# Nanobody designs against bacterial ATP synthase subunit delta

The target, bacterial ATP synthase subunit delta: MADSVYVRRYAQAVFRMALEQKELNVWQSDLRKIASMVRDESLFALLTNREVSFDEKTRVLTERLGEIHPMALKLVSMLVVRDRLGMIEDISEEYQQLLDNYRGVEGAEVADVTTAIPLDDEDRLKLAQRITDMVGKPIVLRAKVDPGIVGGIIIRIGDKLIDGSIRSKLAALRRELGGVGK

The starting nanobody, numbered sequentially along the chain: EVQLLESGGGLVQAGDSLRLSCAASGRSLDDYTIGWFRQAPGKEREFVAAISWLFGVTYYADSVKGRFTISRDNAKNTVYLQMNSLKPEDTAIYYCAAGEILVGDDTYRPSEYDYWGQGTQVTVSS

Predicted starting complex, target first:
């Protein structure tokens, strides 16, 4: 099936609209929900059955998807009409790639690192790399010295720190580096 | 099997306004992008503006931003191009076109559009 052009176009149209309306995360969630629904073989068979009326298909979609963005419901309804429902998983994947690229291009995250004693250049590079690996994005390290701190090192990374798994990794990193600053 | 018919062209003075219409017939336009192109004598066809039918996303060439507005009327299955502050450089044959779900740079390319109207002449005298 040479449908990759349509998959790309659907994903790009949705992404453009979601970006303009500041609804990127809502659309990510809704596309995943629709893609998950298609994995139900009985439901997929019903939605692709030519003998089932569009009104009945619409009712089933509404019941199964519940509260989704009204335009996401319109998109899936159009895919049903065009016999393209099978593309939804690829559309969701392509949207995710566009989202990841957009968030990556917004630039490197800033990591503010405070130590009791200045870090030498080798330690700064190693720390920057460790944080980069932890966060999965380029990191700009800004180092500060505060002789009054307890515990040796304070690391702050932008809003992305609210991820609980990053918080645990930072706690472990702080313990590992507790003796570096002397 | 989408059929497109442009109307509203004519001769106007610089600074005037003109509204072009593109009436579509055939099948549903929900997964189409409708675009306007223009071709001046001796030049290649040039992108003017486009609108995604379902999503309502609009695109404009830099040369017409702020002067031209593309819109649609779902009930009449028609796309409009409102052209304000017309300049002699806007003189061209204006074509309406339809392509499936065109976005970004694809909207600028005539080769991406499957269906075309006959064109309507717009002449702007100085």
């Amino acid at each position: 099936m040479a449908d990759s052009v349509y998959v790309r176009r659907y994903a790009q149209a949705v992404f453009r609209m979601a970006l303009e309306q500041k609804e990127l995360n809502v659309w990510q969630s809704d596309l995943r929900k629709i893609a998950s629904m298609v994995r139900d073989e009985s439901l997929f068979a019903l939605l692709t059955n030519r003998e089932v009326s569009f009104d009945e298909k619409t009712r089933v979609l509404t019941e199964r998807l519940g509260e989704i963005h009204p335009m996401a419901l319109k998109l899936v309804s159009m895919l049903v009409v065009r016999d393209r429902l099978g593309m939804i998983e690829d559309i969701s994947e392509e949207y995710q790639q566009l989202l990841d690229n957009y968030r990556g291009v917004e630039g490197a995250e800033v990591a503010d690192v405070t130590t009791a004693i200045p870090l030498d250049d080798e330690d700064r590079l190693k720390l920057a790399q460790r944080i980069t690996d932890m966060v999965g994005k380029p990191i700009v390290l800004r180092a500060k010295v505060d002789p009054g701190i307890v515990g040796g090192i304070i690391i702050r990374i932008g809003d992305k720190l609210i991820d609980g798994s990053i918080r645990s990794k930072l706690a472990a990193l702080r313990r590992e580096l507790g003796g570096v600053g002397k | 099997e989408v059929q497109l018919l442009e109307s509203g062209g004519g001769l106007v003075q610089a600074g005037d306004s003109l509204r072009l219409s593109c009436a579509a017939s055939g099948r549903s336009l929900d997964d189409y992008t409708i675009g306007w192109f223009r071709q001046a004598p001796g030049k290649e066809r040039e992108f003017v503006a486009a609108i995604s039918w379902l999503f309502g996303v609009t695109y404009y060439a830099d040369s017409v931003k702020g002067r031209f507005t593309i819109s649609r009327d779902n009930a009449k299955n028609t796309v409009y191009l409102q052209m304000n502050s017309l300049k002699p450089e806007d003189t061209a044959i204006y074509y309406c076109a339809a392509g499936e779900i065109l976005v970004g740079d694809d909207t600028y390319r005539p080769s991406e559009y499957d269906y075309w109207g006959q064109g309507t002449q717009v002449t702007v005298s100085s």

All structures and binding effects here are computed estimates that experiments would have to confirm.

## 1. E100->Q/D106->E

With E100->Q/D106->E, the binder was predicted to hold the target about as firmly as the starting design, which remained the reference. In CDR3, Q100 kept the hydrogen bonds to target Y6 and R9 but, lacking a charge, lost the salt bridge to target R84. The longer E106 paired with target R9 as well as R8. The loss and gain may have cancelled.

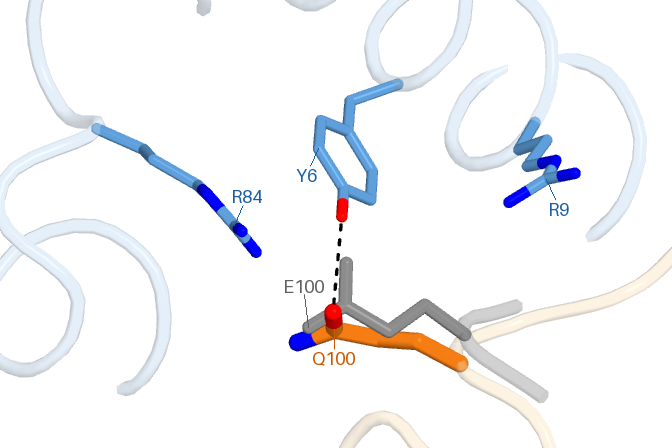
E100->Q near target Y6, R9 and R84, with the old side chain gray, the new one orange and target residues blue. The close-ups each come from a single predicted structure, whose polar contacts are dashed; the discussion ignores those that don't recur across predictions.

## 2. F55->I/V103->G/E112->Q

The F55->I/V103->G/E112->Q mutant showed greatly reduced predicted binding and could not be placed reliably on the target. In the reference, F55 of CDR2 lay against target A13, V14, M17 and M71. In CDR3, V103 covered target Q12 and A13, and E112 formed a salt bridge with target R9. Removing nonpolar surface and a charge together probably cost too much.

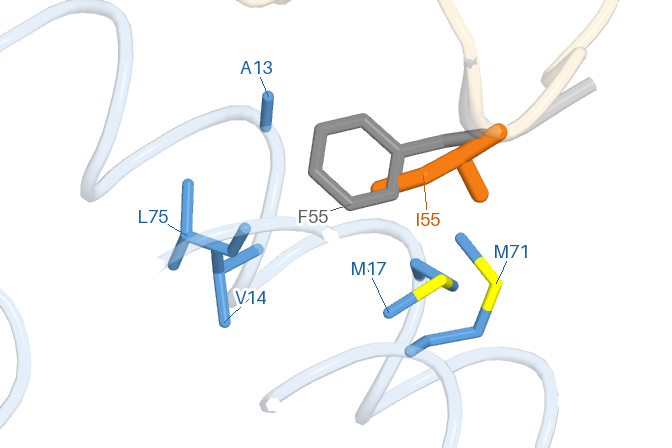
F55->I overlaid on the reference pose, near target A13, V14, M17 and M71.

## 3. I101->T/D105->P/D106->E

The I101->T/D105->P/D106->E mutant was judged better able to bind in the prediction and became the reference. Within CDR3, I101 had rested against target R9 and Y10, whereas T101 met Y6 and R9 and hydrogen-bonded to R9. E106 paired with target R9 in place of R8, and P105 grazed target R16, where D105 had made no lasting contact.

The binder also moved. Its W53 settled against target R9 and Y10, and its D30 gained a backbone hydrogen bond with target R82, while binder D31, L54 and F55 lost some packing. A small polar residue at 101 plausibly suited this arrangement, though no swap was tested alone.

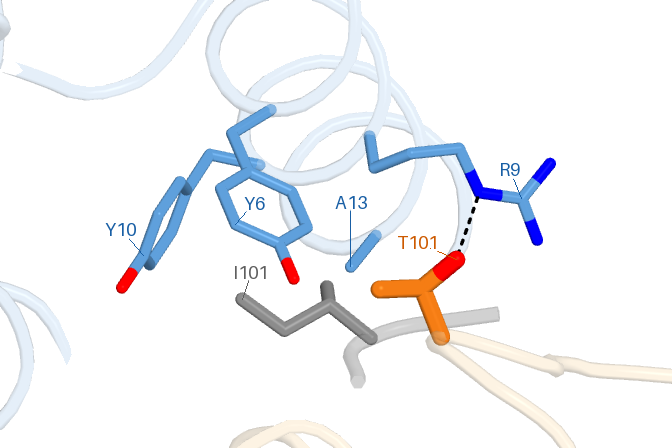
I101->T near target Y6, R9, Y10 and A13.

## 4. W53->M/T101->D

Once W53->M/T101->D was in the sequence, predicted affinity was much lower, and no dependable complex emerged. In CDR2, methionine lacked the broad ring that W53 had laid against target R9 and Y10. Aspartate might have paired with that arginine, but it had no methyl group to reproduce the packing of binder T101. Either change could have been responsible.

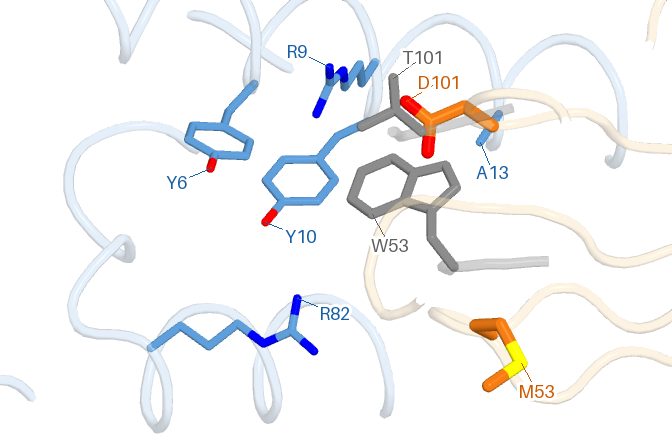
W53->M and T101->D near target Y6, R9, Y10 and A13.

## 5. D30->H/G104->Y/E106->D

It seemed from the model that D30->H/G104->Y/E106->D left affinity lower. In CDR1, H30 leaned against target R82 without the backbone hydrogen bond seen with D30. The shorter D106 lost the salt bridge to target R9, and Y104 only brushed target R16 and E20. The added bulk apparently did not repay the lost polar contacts.

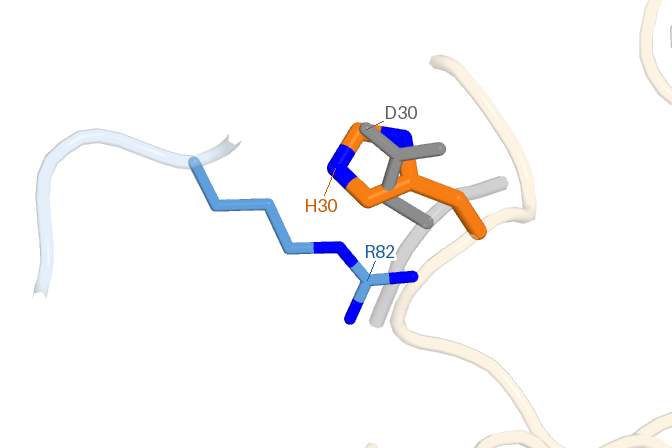
D30->H beside target R82.

## 6. D30->A/T101->Q

With D30->A/T101->Q, the binder was predicted to hold the target far less firmly, and its position was uncertain. Alanine removed a negative charge near target R82. Glutamine could still form hydrogen bonds, but may have been too long for the space that binder T101 occupied between target Y6 and R9.

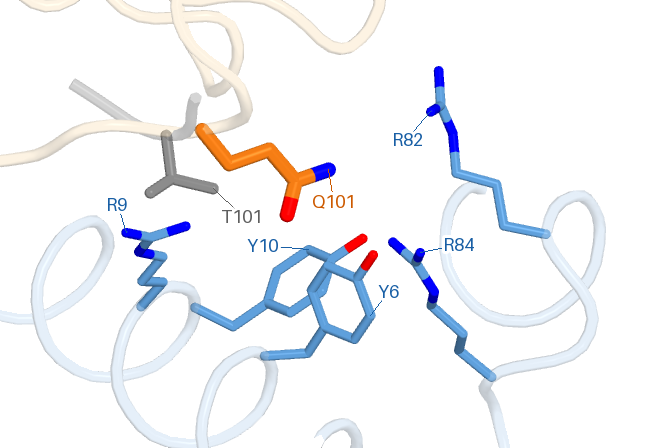
T101->Q near target Y6, R9 and Y10.

## 7. L102->E/E106->W

The L102->E/E106->W mutant showed sharply reduced computed binding, without a trustworthy pose. Binder L102 had made no consistent contact with the target, so any effect there may have come through the shape of CDR3. Tryptophan at 106 could not replace the glutamate's salt bridge to target R9.

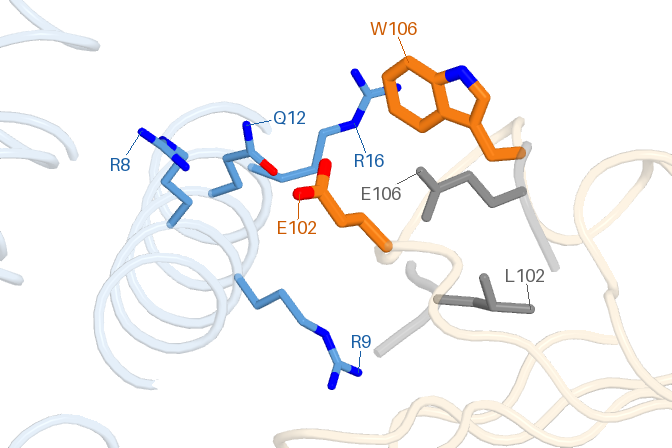
L102->E and E106->W near target R8, R9, Q12 and R16.

## 8. D30->Q/D31->T

The D30->Q/D31->T mutant was expected to be much less able to bind, and its placement was unresolved. Binder D31 had hydrogen-bonded to target Y6 and formed salt bridges with R82 and R84, while binder D30 also engaged R82. Both replacements were polar but neutral, which suggested that this arginine-rich edge needed negative charge.

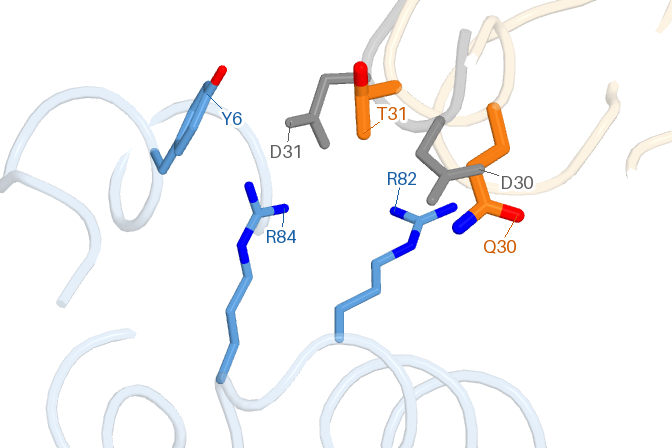
D30->Q and D31->T overlaid on the reference pose, near target Y6, R82 and R84.

## 9. V103->D/G104->Y

Once V103->D/G104->Y was in place, predicted affinity was higher, and this mutant became the reference. Binder V103 had touched target A13, whereas D103 formed a salt bridge with R16, one helical turn along. Y104 only skimmed that arginine, as the glycine had. The new charge pair was the likelier source of the gain, which came despite binder L54 and F55 leaving target L75 and binder E106 losing its bridge to target R9.

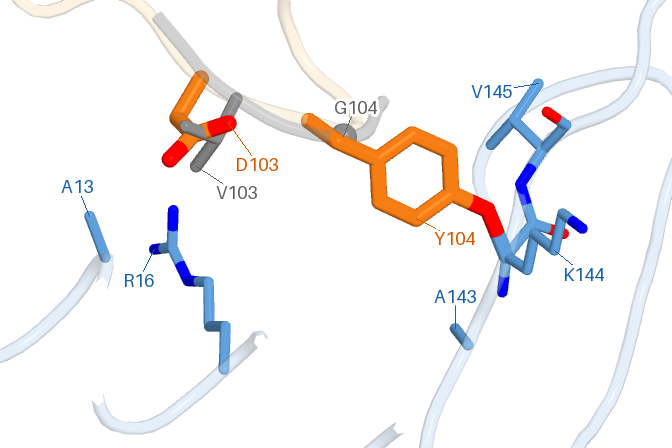
V103->D and G104->Y near target A13 and R16, with the previous binder overlaid on the new pose.

## 10. D31->V/W53->M/Y104->E

D31->V/W53->M/Y104->E appeared to leave predicted affinity far lower, with no convincing binding mode. Valine could not keep the salt bridge from binder D31 to target R84, and methionine again removed the ring lying on target R9 and Y10. Binder Y104 had contributed little contact, so the other swaps were the stronger suspects.

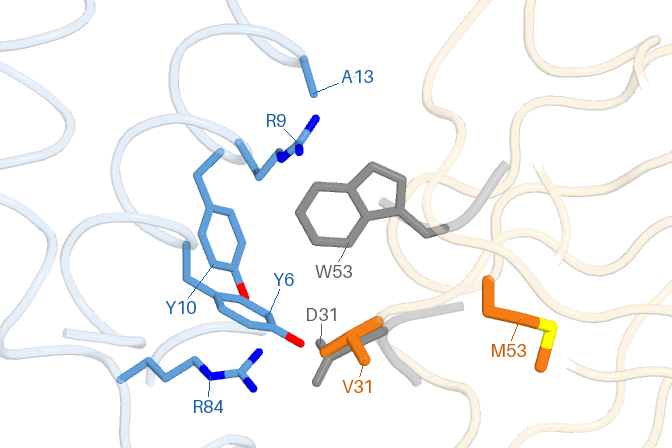
D31->V and W53->M overlaid on the reference pose, near target Y6, R9, Y10 and R84.

## 11. D30->W/E100->D/P105->W

With D30->W/E100->D/P105->W, the modelled binder held the target much less firmly and could not be docked with confidence. In this reference, binder D30 formed a salt bridge with target R82, which tryptophan could not do. Shortening binder E100 may have put target Y6 beyond hydrogen-bonding reach. Binder P105 had no regular target contact, but replacing its rigid ring could have altered CDR3.

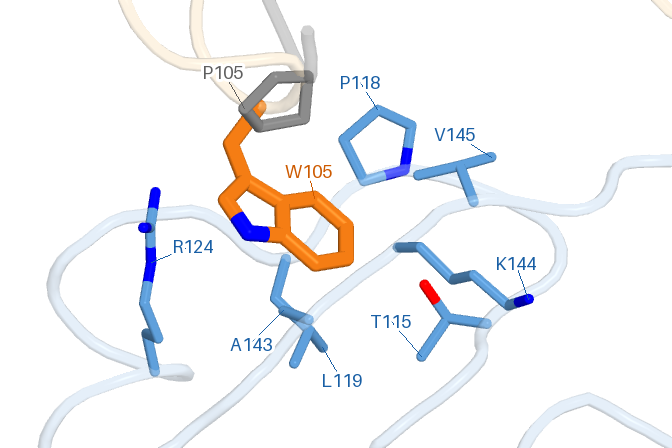
P105->W with target T115, P118, L119, R124 and A143 to V145.

## 12. L54->V/F55->E

The L54->V/F55->E mutant showed a large drop in predicted binding and no reliable pose. Binder L54 had nestled against target Y10, A13 and M78, and binder F55 against V14, M17 and M71. Valine offered less reach, and glutamate brought a charge to this hydrophobic helical surface, where shedding its water would probably be costly.

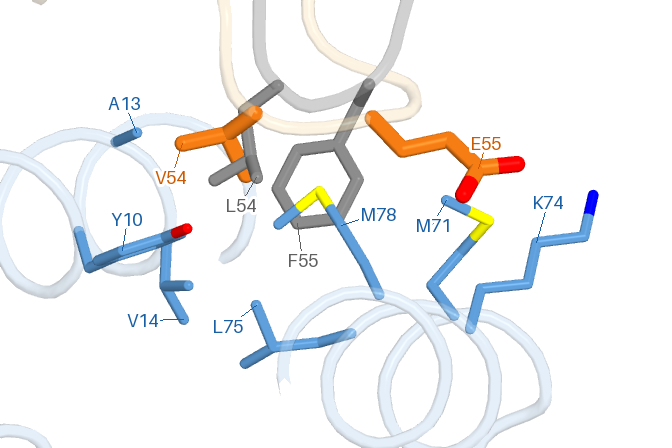
L54->V and F55->E near target Y10, A13, V14, M71 and M78.

## 13. F55->H/Y104->W

The F55->H/Y104->W mutant was predicted to be far less able to bind, and its orientation remained in doubt. Histidine kept a ring at 55, but a smaller, more polar one, probably a poor match for target V14, M17 and M71. Tryptophan added bulk where binder Y104 had scarcely reached target R16. Together with the isoleucine and glutamate mutants, this suggested a need for a large nonpolar ring at 55.

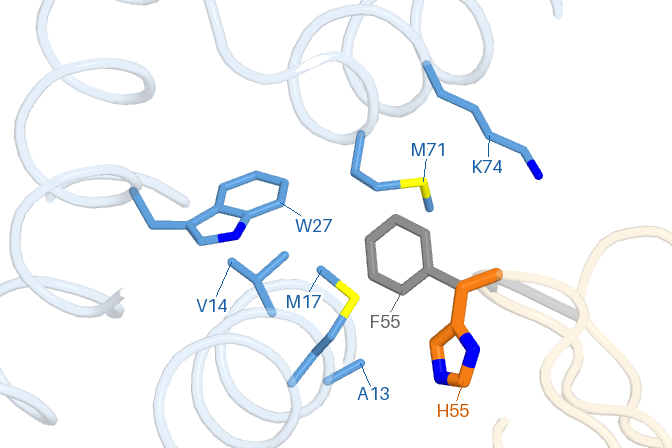
F55->H overlaid on the reference pose, near target V14, M17, W27 and M71.

## 14. S28->T/Y104->G

Once S28->T/Y104->G was introduced, computed affinity was higher, making this the reference. Neither serine nor threonine at 28 in CDR1 held a lasting contact, and G104 grazed target R16 as the tyrosine had. The binder shifted, however, returning its L54 to target L75 and restoring the salt bridge from its E106 to target R9. Glycine may have given CDR3 room to settle, and the tyrosine from mutant 9 appeared dispensable.

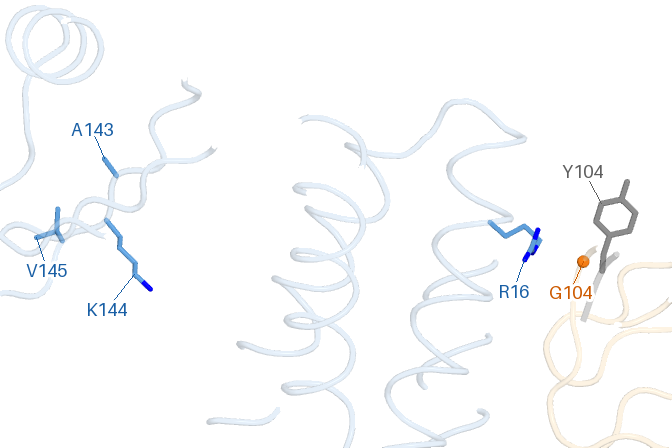
Y104->G with target R16, A143, K144 and V145.

## 15. L54->F/E100->R/P105->L

It seemed that L54->F/E100->R/P105->L left predicted affinity much lower. Binder F54 met target A13, V14 and M17, giving up the leucine's contacts with Y10, L75 and M78. Binder F55 lost target V14 and touched K74, as though crowded by the neighboring ring. R100 kept the hydrogen bond to target Y6 but lost the packing there, and brought positive charge to an arginine-rich surface. L105 lost the proline's slight contact with target R16.

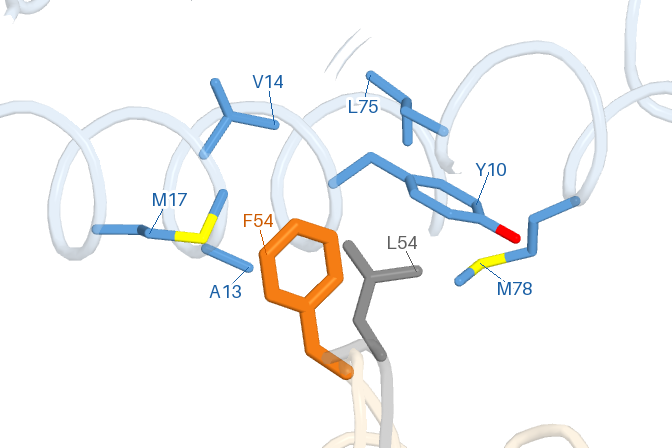
L54->F near target Y10, A13, V14, M17, L75 and M78.

## 16. S52->D/T58->P/T107->V

With S52->D/T58->P/T107->V, the binder was predicted to hold the target more firmly, and the swaps were kept. Positions 52 and 58 in CDR2 and 107 in CDR3 made no sustained target contact before or after. Elsewhere, binder T101 reached target M1 and the salt bridge from binder D103 to target R16 reappeared, while binder E100 lost its packing against target Y6. The swaps may have adjusted the loops, but direct contacts did not explain the gain.

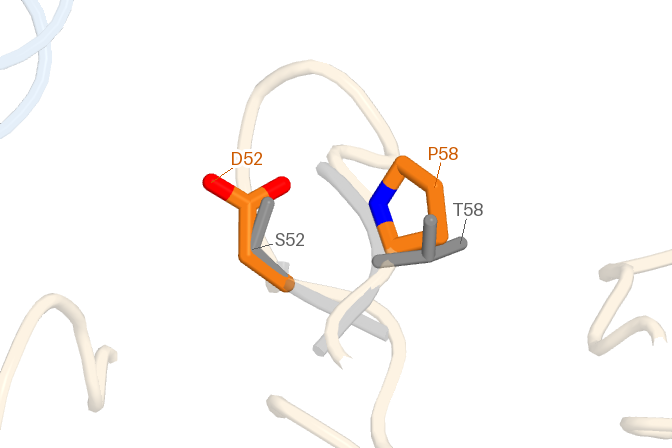
S52->D and T58->P, with no target residue close enough to be drawn.

## What the predictions favored

Mutant 16 was the best design overall, with a confidently modelled interface and far better predicted binding than the start. It carried S28->T/S52->D/T58->P/I101->T/V103->D/D105->P/D106->E/T107->V.

Its sequence: EVQLLESGGGLVQAGDSLRLSCAASGRTLDDYTIGWFRQAPGKEREFVAAIDWLFGVPYYADSVKGRFTISRDNAKNTVYLQMNSLKPEDTAIYYCAAGETLDGPEVYRPSEYDYWGQGTQVTVSS

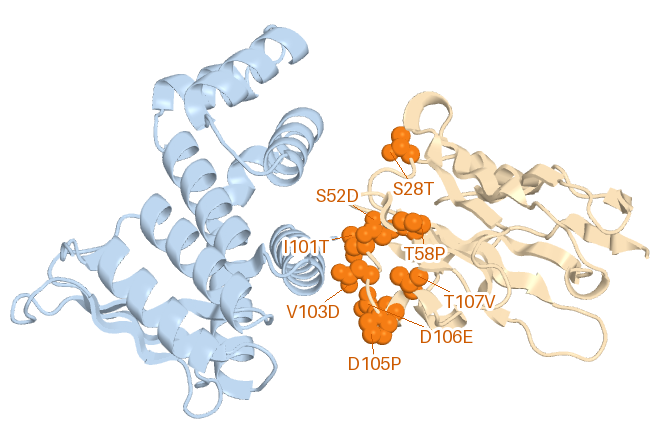
The final complex, with the target pale blue, the binder pale orange and side chains that differ from the start shown as orange spheres.

The predictions favored a hydrophobic center in CDR2. A broad ring at binder W53 covered target R9, Y10 and A13. A medium aliphatic chain at binder L54 fitted among target Y10, A13, L75 and M78, and a nonpolar ring at binder F55 met target V14, M17, M71 and L75.

Around that center, they favored acidic residues facing the target's arginines: binder D30 and D31 at R82 and R84, D103 at R16, and the longer E106 at R9. Binder E100 hydrogen-bonded to target Y6, and the small, polar T101 sat between target Y6 and R9. Binder position 104 needed no side chain.

Because swaps always came in groups, individual preferences remained inferences. On that evidence, the models argued against shrinking or adding polarity to binder residues 53 to 55, enlarging L54, replacing the CDR1 aspartates, putting arginine at 100, or exchanging T101 for a longer or charged side chain.